User: The target is a histidine kinase/HSP90-like ATPase domain-containing protein from Coriobacteriaceae.

Target sequence: MTNSCPVCLTVQADPSFARLVRMTASNVAMLSSMSVDRIEDIRMAAEEAFIYACSTEPGADLSISFDVDSEHVGMTFELGDVAFAEPSEEDPTSAYVDLILGAVCDSYEKREDPATLVLMLKADV

Starting antibody Fv, numbered sequentially along each chain: VH: QVQLVQSGAEVKKPGSSVKVSCKASGYVSKLEIISWVRQAPGQGLEWIGGIAEDAGETNYNAKFQGRVTITVDKSTTTAYMELSSLRSEDTAVYFCARQNLLPKIYGMDVWGQGTTVTVSS VL: DIQMTQSPSSLSASVGDRVTITCKASQSVFDRLAWYQQKPGKAPKFLIYAYGNLGSGVPDRFSGSGSGTDFTLTISSLQPEDFATYFCQQGYSPRLTFGQGTKLEIK

Modelled complex:
Amino acid sequence: MTNSCPVCLTVQADPSFARLVRMTASNVAMLSSMSVDRIEDIRMAAEEAFIYACSTEPGADLSISFDVDSEHVGMTFELGDVAFAEPSEEDPTSAYVDLILGAVCDSYEKREDPATLVLMLKADV
Amino acid sequence: QVQLVQSGAEVKKPGSSVKVSCKASGYVSKLEIISWVRQAPGQGLEWIGGIAEDAGETNYNAKFQGRVTITVDKSTTTAYMELSSLRSEDTAVYFCARQNLLPKIYGMDVWGQGTTVTVSS
Amino acid sequence: DIQMTQSPSSLSASVGDRVTITCKASQSVFDRLAWYQQKPGKAPKFLIYAYGNLGSGVPDRFSGSGSGTDFTLTISSLQPEDFATYFCQQGYSPRLTFGQGTKLEIK
């Protein structure tokens, strides 16, 4: 198995690209057997992860890898040399990203070194 | 159509507690937060806290941390807000509201009718 | 916490006028801003969310604009039922905060 990426997107971590990221995720999801509602979940997950990346490394180059087959969509956001902020009583802002991604993704993983968000969504019944 | 129906008005003495209920009817989406907002007479809106209904996670306004407890009973689709150590400045109308995080609604699109709580000695 | 500041605190206008209310956040809230209308003795009514999308049943004379820190609610031609208090609210942080309100009165 070669190290391949059917769709890879590199953009600056700038909120003005959120529409491009959202549209790319939507179009990738159409290659799967996802329902309309699951395509919306994929769009939401992609945008939420991207906005989080924008808040974490403003202006940095952000690599987004999409993996798709008939039953799954995978999305990998490489955030670079940052640490994931933990929600706290002083600043709970990241709690939304964890809540939303935890609810809509079948798996959601934060990897370190380098900081990476790995999302997987299965087709709905 | 979601509707939120709150418990009736309360008159309380300083130092006591009040527990307001908020029953949801109609369908409930998978990523909802029930939030509590109060409004003192002639004043603006003040967010107290909220609970992610499915996950049970709570977030509170720091002003109320330690005095407020928000819970949900999934079997009856009823949220509760309990405010302890009441003072006269806690006199307000207390609203529950649904915050729907999907699709991209980060506001409160459904509100209860409000519950008047009067704290007087 | 993210502070939301509305301007003006109150204004007087006539039926048919165009009205603009502004809301400023102490930090970027991106597009996660909502507007509410409240009449005396009633619960707030959801008007506008993210990037000016109208809530269900909201007339198209209401519009919202802005992103980041500076937001505007516009009513293009006031109707008698529009005299109310208007609030903005950020939903970027899970600790929600409201602007102080803008009371819109009949001139």

All structures and changes in binding discussed here are predictions, not measurements.

With light-chain Asp31→Glu, does the binder become less sticky toward the target?

Expert: No, it is predicted to become stickier. In CDR-L1, Asp31 sits near the like charge of target Glu47, whereas glutamate, one carbon longer, forms a salt bridge with target Arg22. Trading repulsion for attraction probably helps. Nearby, light-chain Ser28 gains contact with target Pro15, and light-chain Phe30 with target Ala18 and Phe50. This variant becomes the running best.

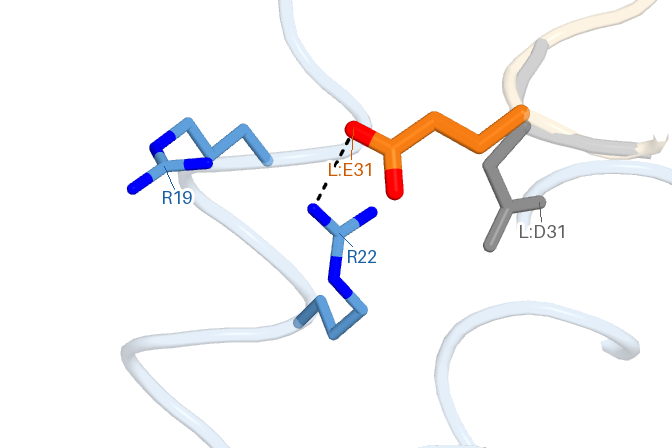
Light-chain Asp31→Glu beside target Arg19 and Arg22, with the old binder laid onto the new pose, the old side chain gray, the new one orange and target residues blue. Only one of the repeated predictions is pictured each time, with dashes for its possible hydrogen bonds; some don't hold up in repeat predictions, and the text doesn't count them.

User: Is heavy-chain Glu57→Leu tolerated without loss of affinity?

Expert: Yes, and predicted affinity even improves. The CDR-H2 glutamate only grazes target Ala95, while leucine rests against target Tyr96. Heavy-chain Ala55 also meets target Leu99. This largely nonpolar stretch of helix seems to suit a hydrocarbon side chain better than a charge. The swap is kept.

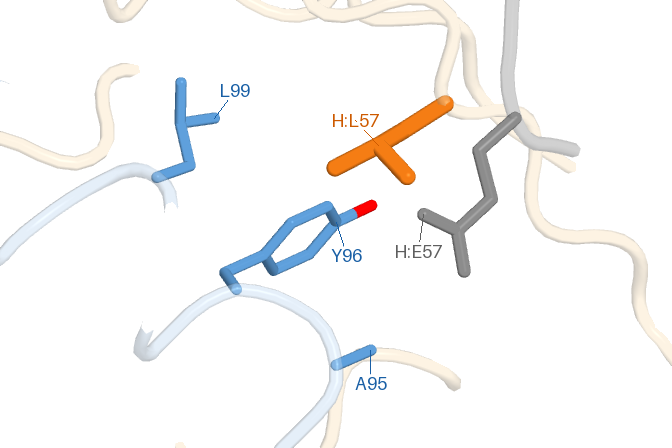
Heavy-chain Glu57→Leu with target Ala95, Tyr96 and Leu99.

User: Is the heavy-chain Tyr106→Met variant an improvement over the running best?

Expert: No, its computed binding is on par. The CDR-H3 tyrosine hydrogen-bonds to target Glu48, and methionine, lacking the hydroxyl, finds no lasting partner. Elsewhere, heavy-chain Asn59 loses its hydrogen bond to target Tyr96, while heavy-chain Leu57 picks up target Ala95 and light-chain Arg95 leans on target Glu90. Gains may offset losses, and the running best stands.

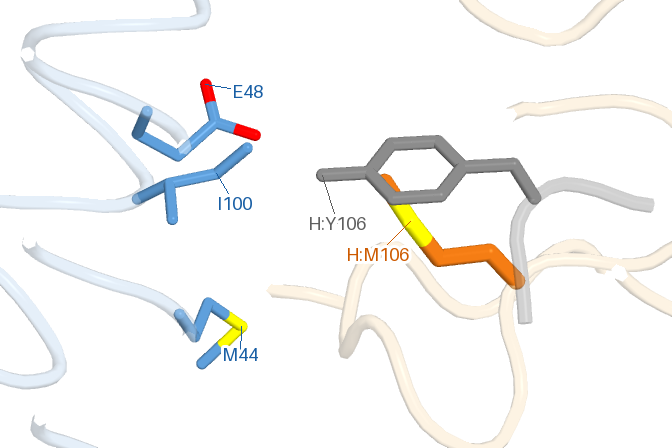
Heavy-chain Tyr106→Met with target Met44, Glu48 and Ile100.

User: Does heavy-chain Leu57→Phe impair binding?

Expert: Yes, modelled binding is impaired. Leucine lies against target Tyr96, but phenylalanine settles on target Ala95 instead. Heavy-chain Gln99 replaces heavy-chain Asn59 in hydrogen-bonding to that tyrosine. Of the three residues tried here, only leucine nestles against Tyr96, suggesting that shape matters as well as hydrophobicity. Leucine stays.

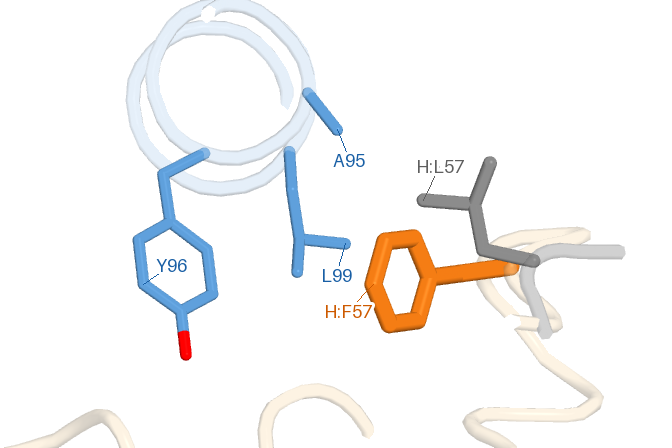
Heavy-chain Leu57→Phe with target Ala95, Tyr96 and Leu99.

User: With heavy-chain Ala52→Ile and light-chain Tyr92→Leu together, does the binder become less sticky?

Expert: No, it is expected to be stickier. In CDR-H2, alanine has no stable contact, but the larger isoleucine reaches target Tyr96. In CDR-L3, tyrosine touches target Ile51 and Thr93, and leucine retains only Ile51. Heavy-chain Leu31 lets go of target Leu99, and heavy-chain Asn59 loses its hydrogen bond to target Tyr96. The added nonpolar packing may outweigh these losses, though neither swap can be credited alone. Both carry forward.

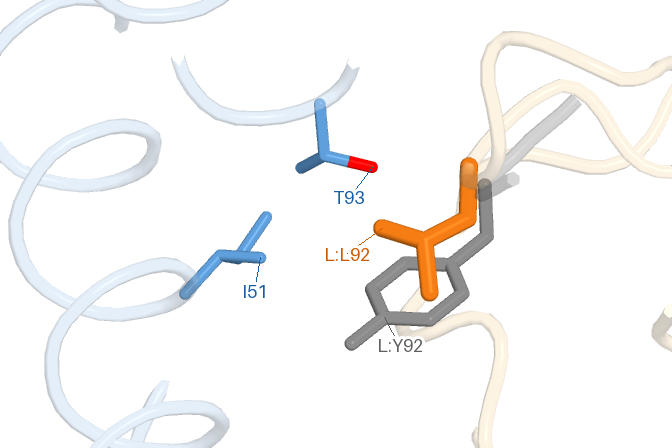
Light-chain Tyr92→Leu with target Ile51 and Thr93.

User: Is heavy-chain Pro103→Tyr tolerated without loss of affinity?

Expert: Yes, with predicted affinity about unchanged. The CDR-H3 proline merely brushes target Met44, and tyrosine makes no persistent contact, so its ring apparently goes unused. Heavy-chain Leu31 and Leu102 gain contacts with target Leu99 and Ile100, respectively, without evident benefit. The running best keeps proline.

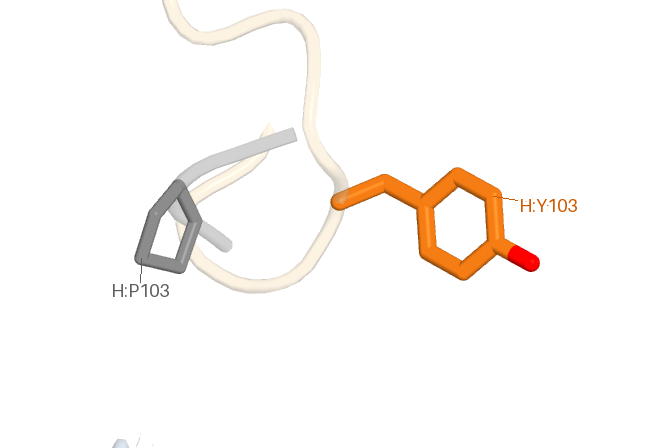
Heavy-chain Pro103→Tyr, with the old binder laid onto the new pose and no target residue near enough to draw.

User: Is the variant with light-chain Phe30→Asn and Arg95→Lys an improvement over the running best?

Expert: No, it is predicted to be a large step backward. Phe30 in CDR-L1 covers a nonpolar patch formed by target Pro15, Ala18, Phe50, Ile51 and Cys54. The small, polar asparagine gives this up for a hydrogen bond to target Glu47. In CDR-L3, arginine hydrogen-bonds to the backbone of target Glu89 and Glu90, while lysine holds only Glu89.

The binder also shifts on the target, and heavy-chain Leu57 leaves target Tyr96. Uncovering the patch is a likely cause, but the effects of the two swaps cannot be separated here. Neither is kept.

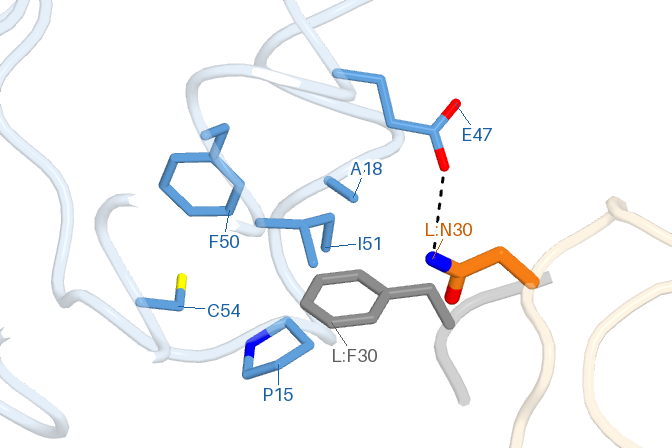
Light-chain Phe30→Asn with target Pro15, Ala18, Glu47, Phe50, Ile51 and Cys54.

User: Does light-chain Asn53→Lys impair binding?

Expert: No, computed binding is left intact. Neither residue at this CDR-L2 position engages the target consistently, so the added charge seems to have no partner. The running best is unchanged.

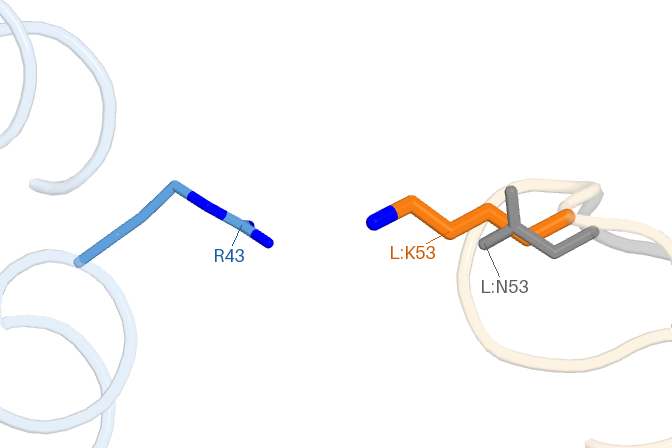
Light-chain Asn53→Lys with target Arg43.

User: With light-chain Phe30→Ile, does the binder become less sticky?

Expert: Yes, it is modelled as less sticky. Isoleucine still touches target Pro15, Ala18 and Ile51, but misses Phe50 and Cys54, which the ring reaches. Light-chain Ser28, Arg32 and Pro94 also lose their packing against target Pro15, Ile51 and Thr93, respectively. The patch appears to need a broad side chain as well as a nonpolar one. Phenylalanine stays.

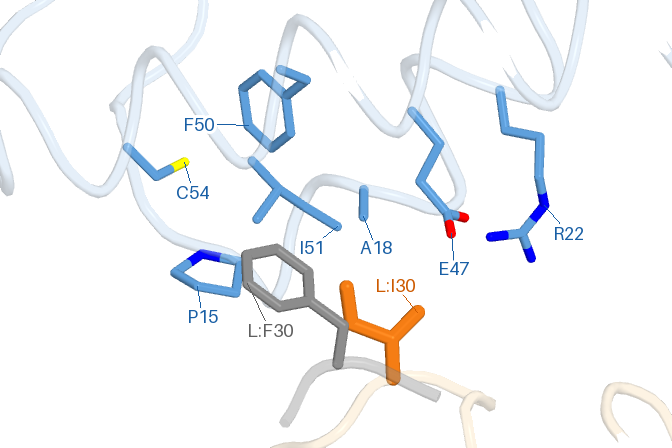
Light-chain Phe30→Ile with target residues including Pro15, Ala18, Phe50, Ile51 and Cys54.

User: Are heavy-chain Leu101→Trp and light-chain Tyr51→Val tolerated together without loss of affinity?

Expert: No, predicted affinity drops. In CDR-H3, leucine contacts target Ile100, and tryptophan touches both that residue and target Tyr96. In CDR-L2, tyrosine hydrogen-bonds to target Arg19, whereas valine has no regular partner. The bulky tryptophan may fit poorly despite its extra contact, or the lost bond may matter, and this pair alone cannot tell us which. Both swaps are dropped.

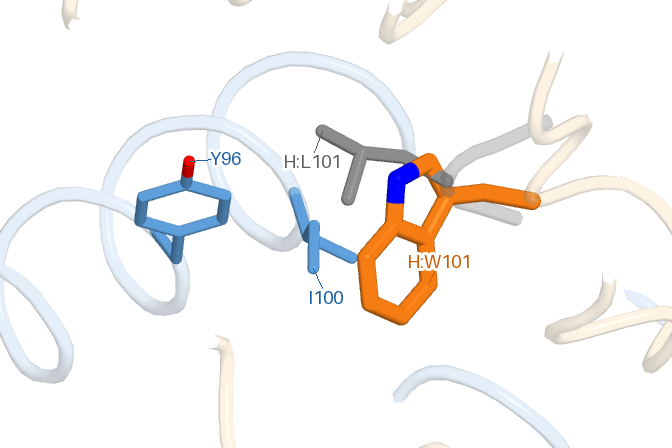
Heavy-chain Leu101→Trp with target Tyr96 and Ile100.

User: Does the variant with light-chain Ser28→Ile and Arg32→Leu improve on the running best?

Expert: No, it is a step backward in computed binding. Both swaps lie in CDR-L1, where position 28 touches target Pro15 either way. Arg32 forms salt bridges with target Glu47 and Glu48 and lies against target Ile51, while the uncharged leucine only skims Ile51. Light-chain Leu92 loses that isoleucine too, though light-chain Tyr51 gains contact with target Glu47. Lost charge pairing is a plausible cause, but the arginine swap is not tested alone. Neither carries forward.

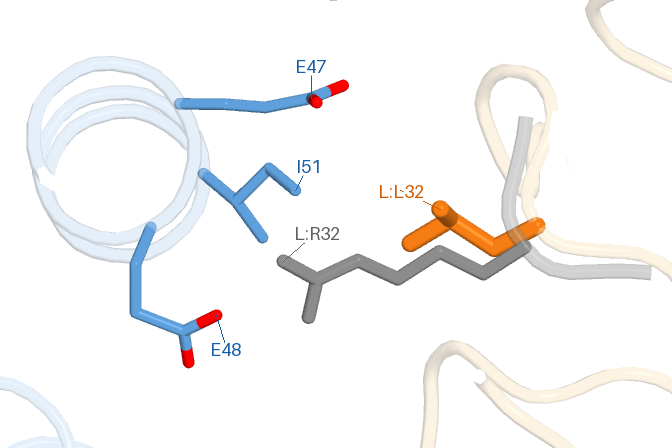
Light-chain Arg32→Leu with target Glu47, Glu48 and Ile51.

User: Does light-chain Tyr51→Ala impair binding?

Expert: No, binding is predicted to remain intact. Alanine gives up the hydrogen bond to target Arg19 and puts nothing in its place, so that bond looks dispensable. This casts suspicion on heavy-chain Leu101→Trp in the earlier pair, although valine need not behave like alanine. The running best retains tyrosine.

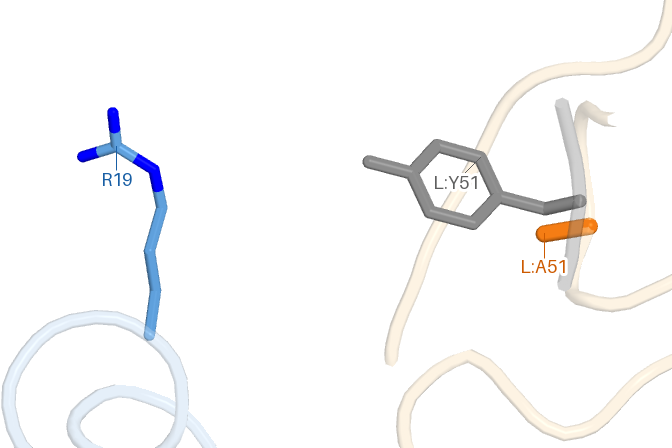
Light-chain Tyr51→Ala with target Arg19.

User: With heavy-chain Ile33→Val, Gln99→Ser and Pro103→Ser, does the binder become less sticky?

Expert: No, it is expected to become stickier. In CDR-H1, valine loses isoleucine's faint touch on target Tyr96. In CDR-H3, position 99 has no firm contact before or after, and position 103 just grazes target Met44 either way. Elsewhere, heavy-chain Leu31 regains target Leu99, and heavy-chain Leu102 trades target Met44 for Ile100.

The same gains appear with heavy-chain Pro103→Tyr to no advantage, so the contacts do not readily explain this result. All three swaps enter the running best, with the credit unresolved.

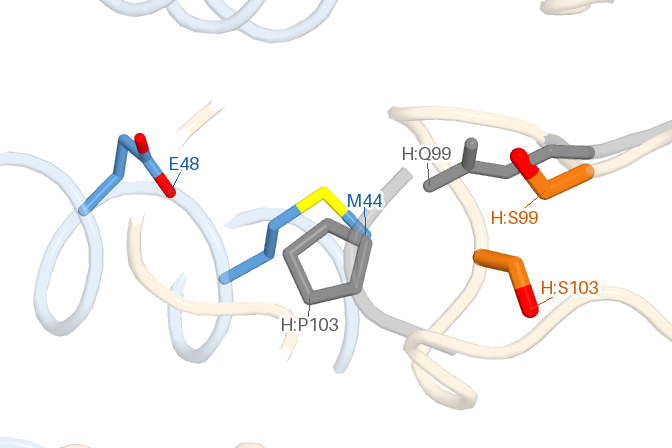
Heavy-chain Pro103→Ser and Gln99→Ser with target Met44 and Glu48.

User: Are light-chain Asn53→Lys and Gly91→Asn tolerated without loss of affinity?

Expert: Yes, with modelled affinity essentially unchanged. Neither position, in CDR-L2 and CDR-L3 respectively, holds the target before or after. Salt bridges appear between heavy-chain Lys104 and target Asp41 and between light-chain Arg32 and target Glu47. They bring no clear gain, perhaps because pairing charges costs them favorable interactions with water. The swaps are not adopted.

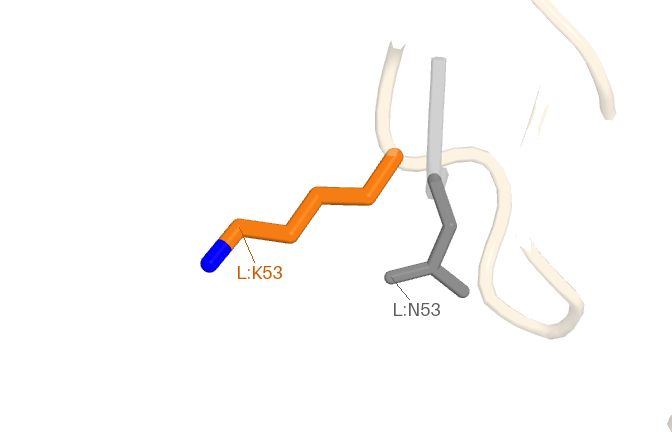
Light-chain Asn53→Lys, with no target residue near enough to draw.

User: Which design is best overall?

Expert: It combines heavy-chain Ile33→Val, Ala52→Ile, Glu57→Leu, Gln99→Ser and Pro103→Ser with light-chain Asp31→Glu and Tyr92→Leu. It is predicted to bind far better than the starting design, and its interface is modelled with confidence.

Final sequence: VH: QVQLVQSGAEVKKPGSSVKVSCKASGYVSKLEVISWVRQAPGQGLEWIGGIIEDAGLTNYNAKFQGRVTITVDKSTTTAYMELSSLRSEDTAVYFCARSNLLSKIYGMDVWGQGTTVTVSS VL: DIQMTQSPSSLSASVGDRVTITCKASQSVFERLAWYQQKPGKAPKFLIYAYGNLGSGVPDRFSGSGSGTDFTLTISSLQPEDFATYFCQQGLSPRLTFGQGTKLEIK

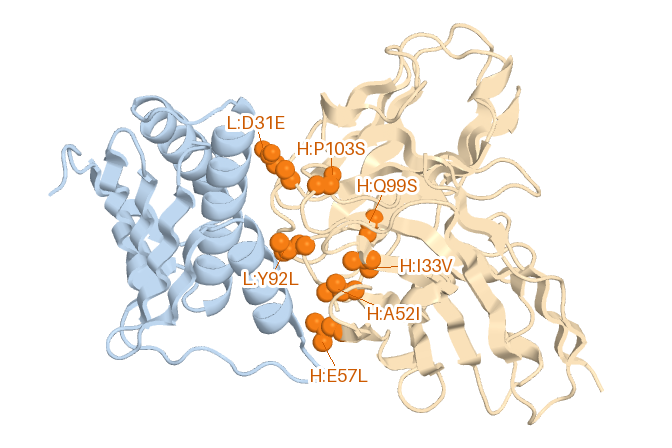
The final complex, with the target pale blue, the binder pale orange and side chains that differ from the start as orange spheres.

User: What does this target want from a binder?

Expert: The predictions favor covering two nonpolar patches and matching the nearby charges. The target helix bearing Tyr96, Leu99, Ile100 and Ala103 suits aliphatic side chains, supplied by heavy-chain Leu31, Ile52, Ala55, Leu57, Leu101 and Leu102. The patch around target Pro15, Phe50 and Ile51 suits the broad ring of light-chain Phe30, with light-chain Leu92 alongside.

Next to that ring, the favored arrangement is a long acidic side chain at light-chain 31 for target Arg22 and a basic one at light-chain 32 for target Glu48. Light-chain Pro94 rests on target Pro92, Thr93 and Tyr96, while light-chain Arg95 holds the backbone of target Glu90.

The predictions argue against shrinking light-chain Phe30 or placing glutamate or phenylalanine at heavy-chain 57. Less certainly, because the evidence comes from paired swaps, they discourage tryptophan at heavy-chain 101 and removing the charge at light-chain 32. Light-chain 53 and 91 appear tolerant, as does losing the hydrogen bond from either light-chain Tyr51 or heavy-chain Tyr106.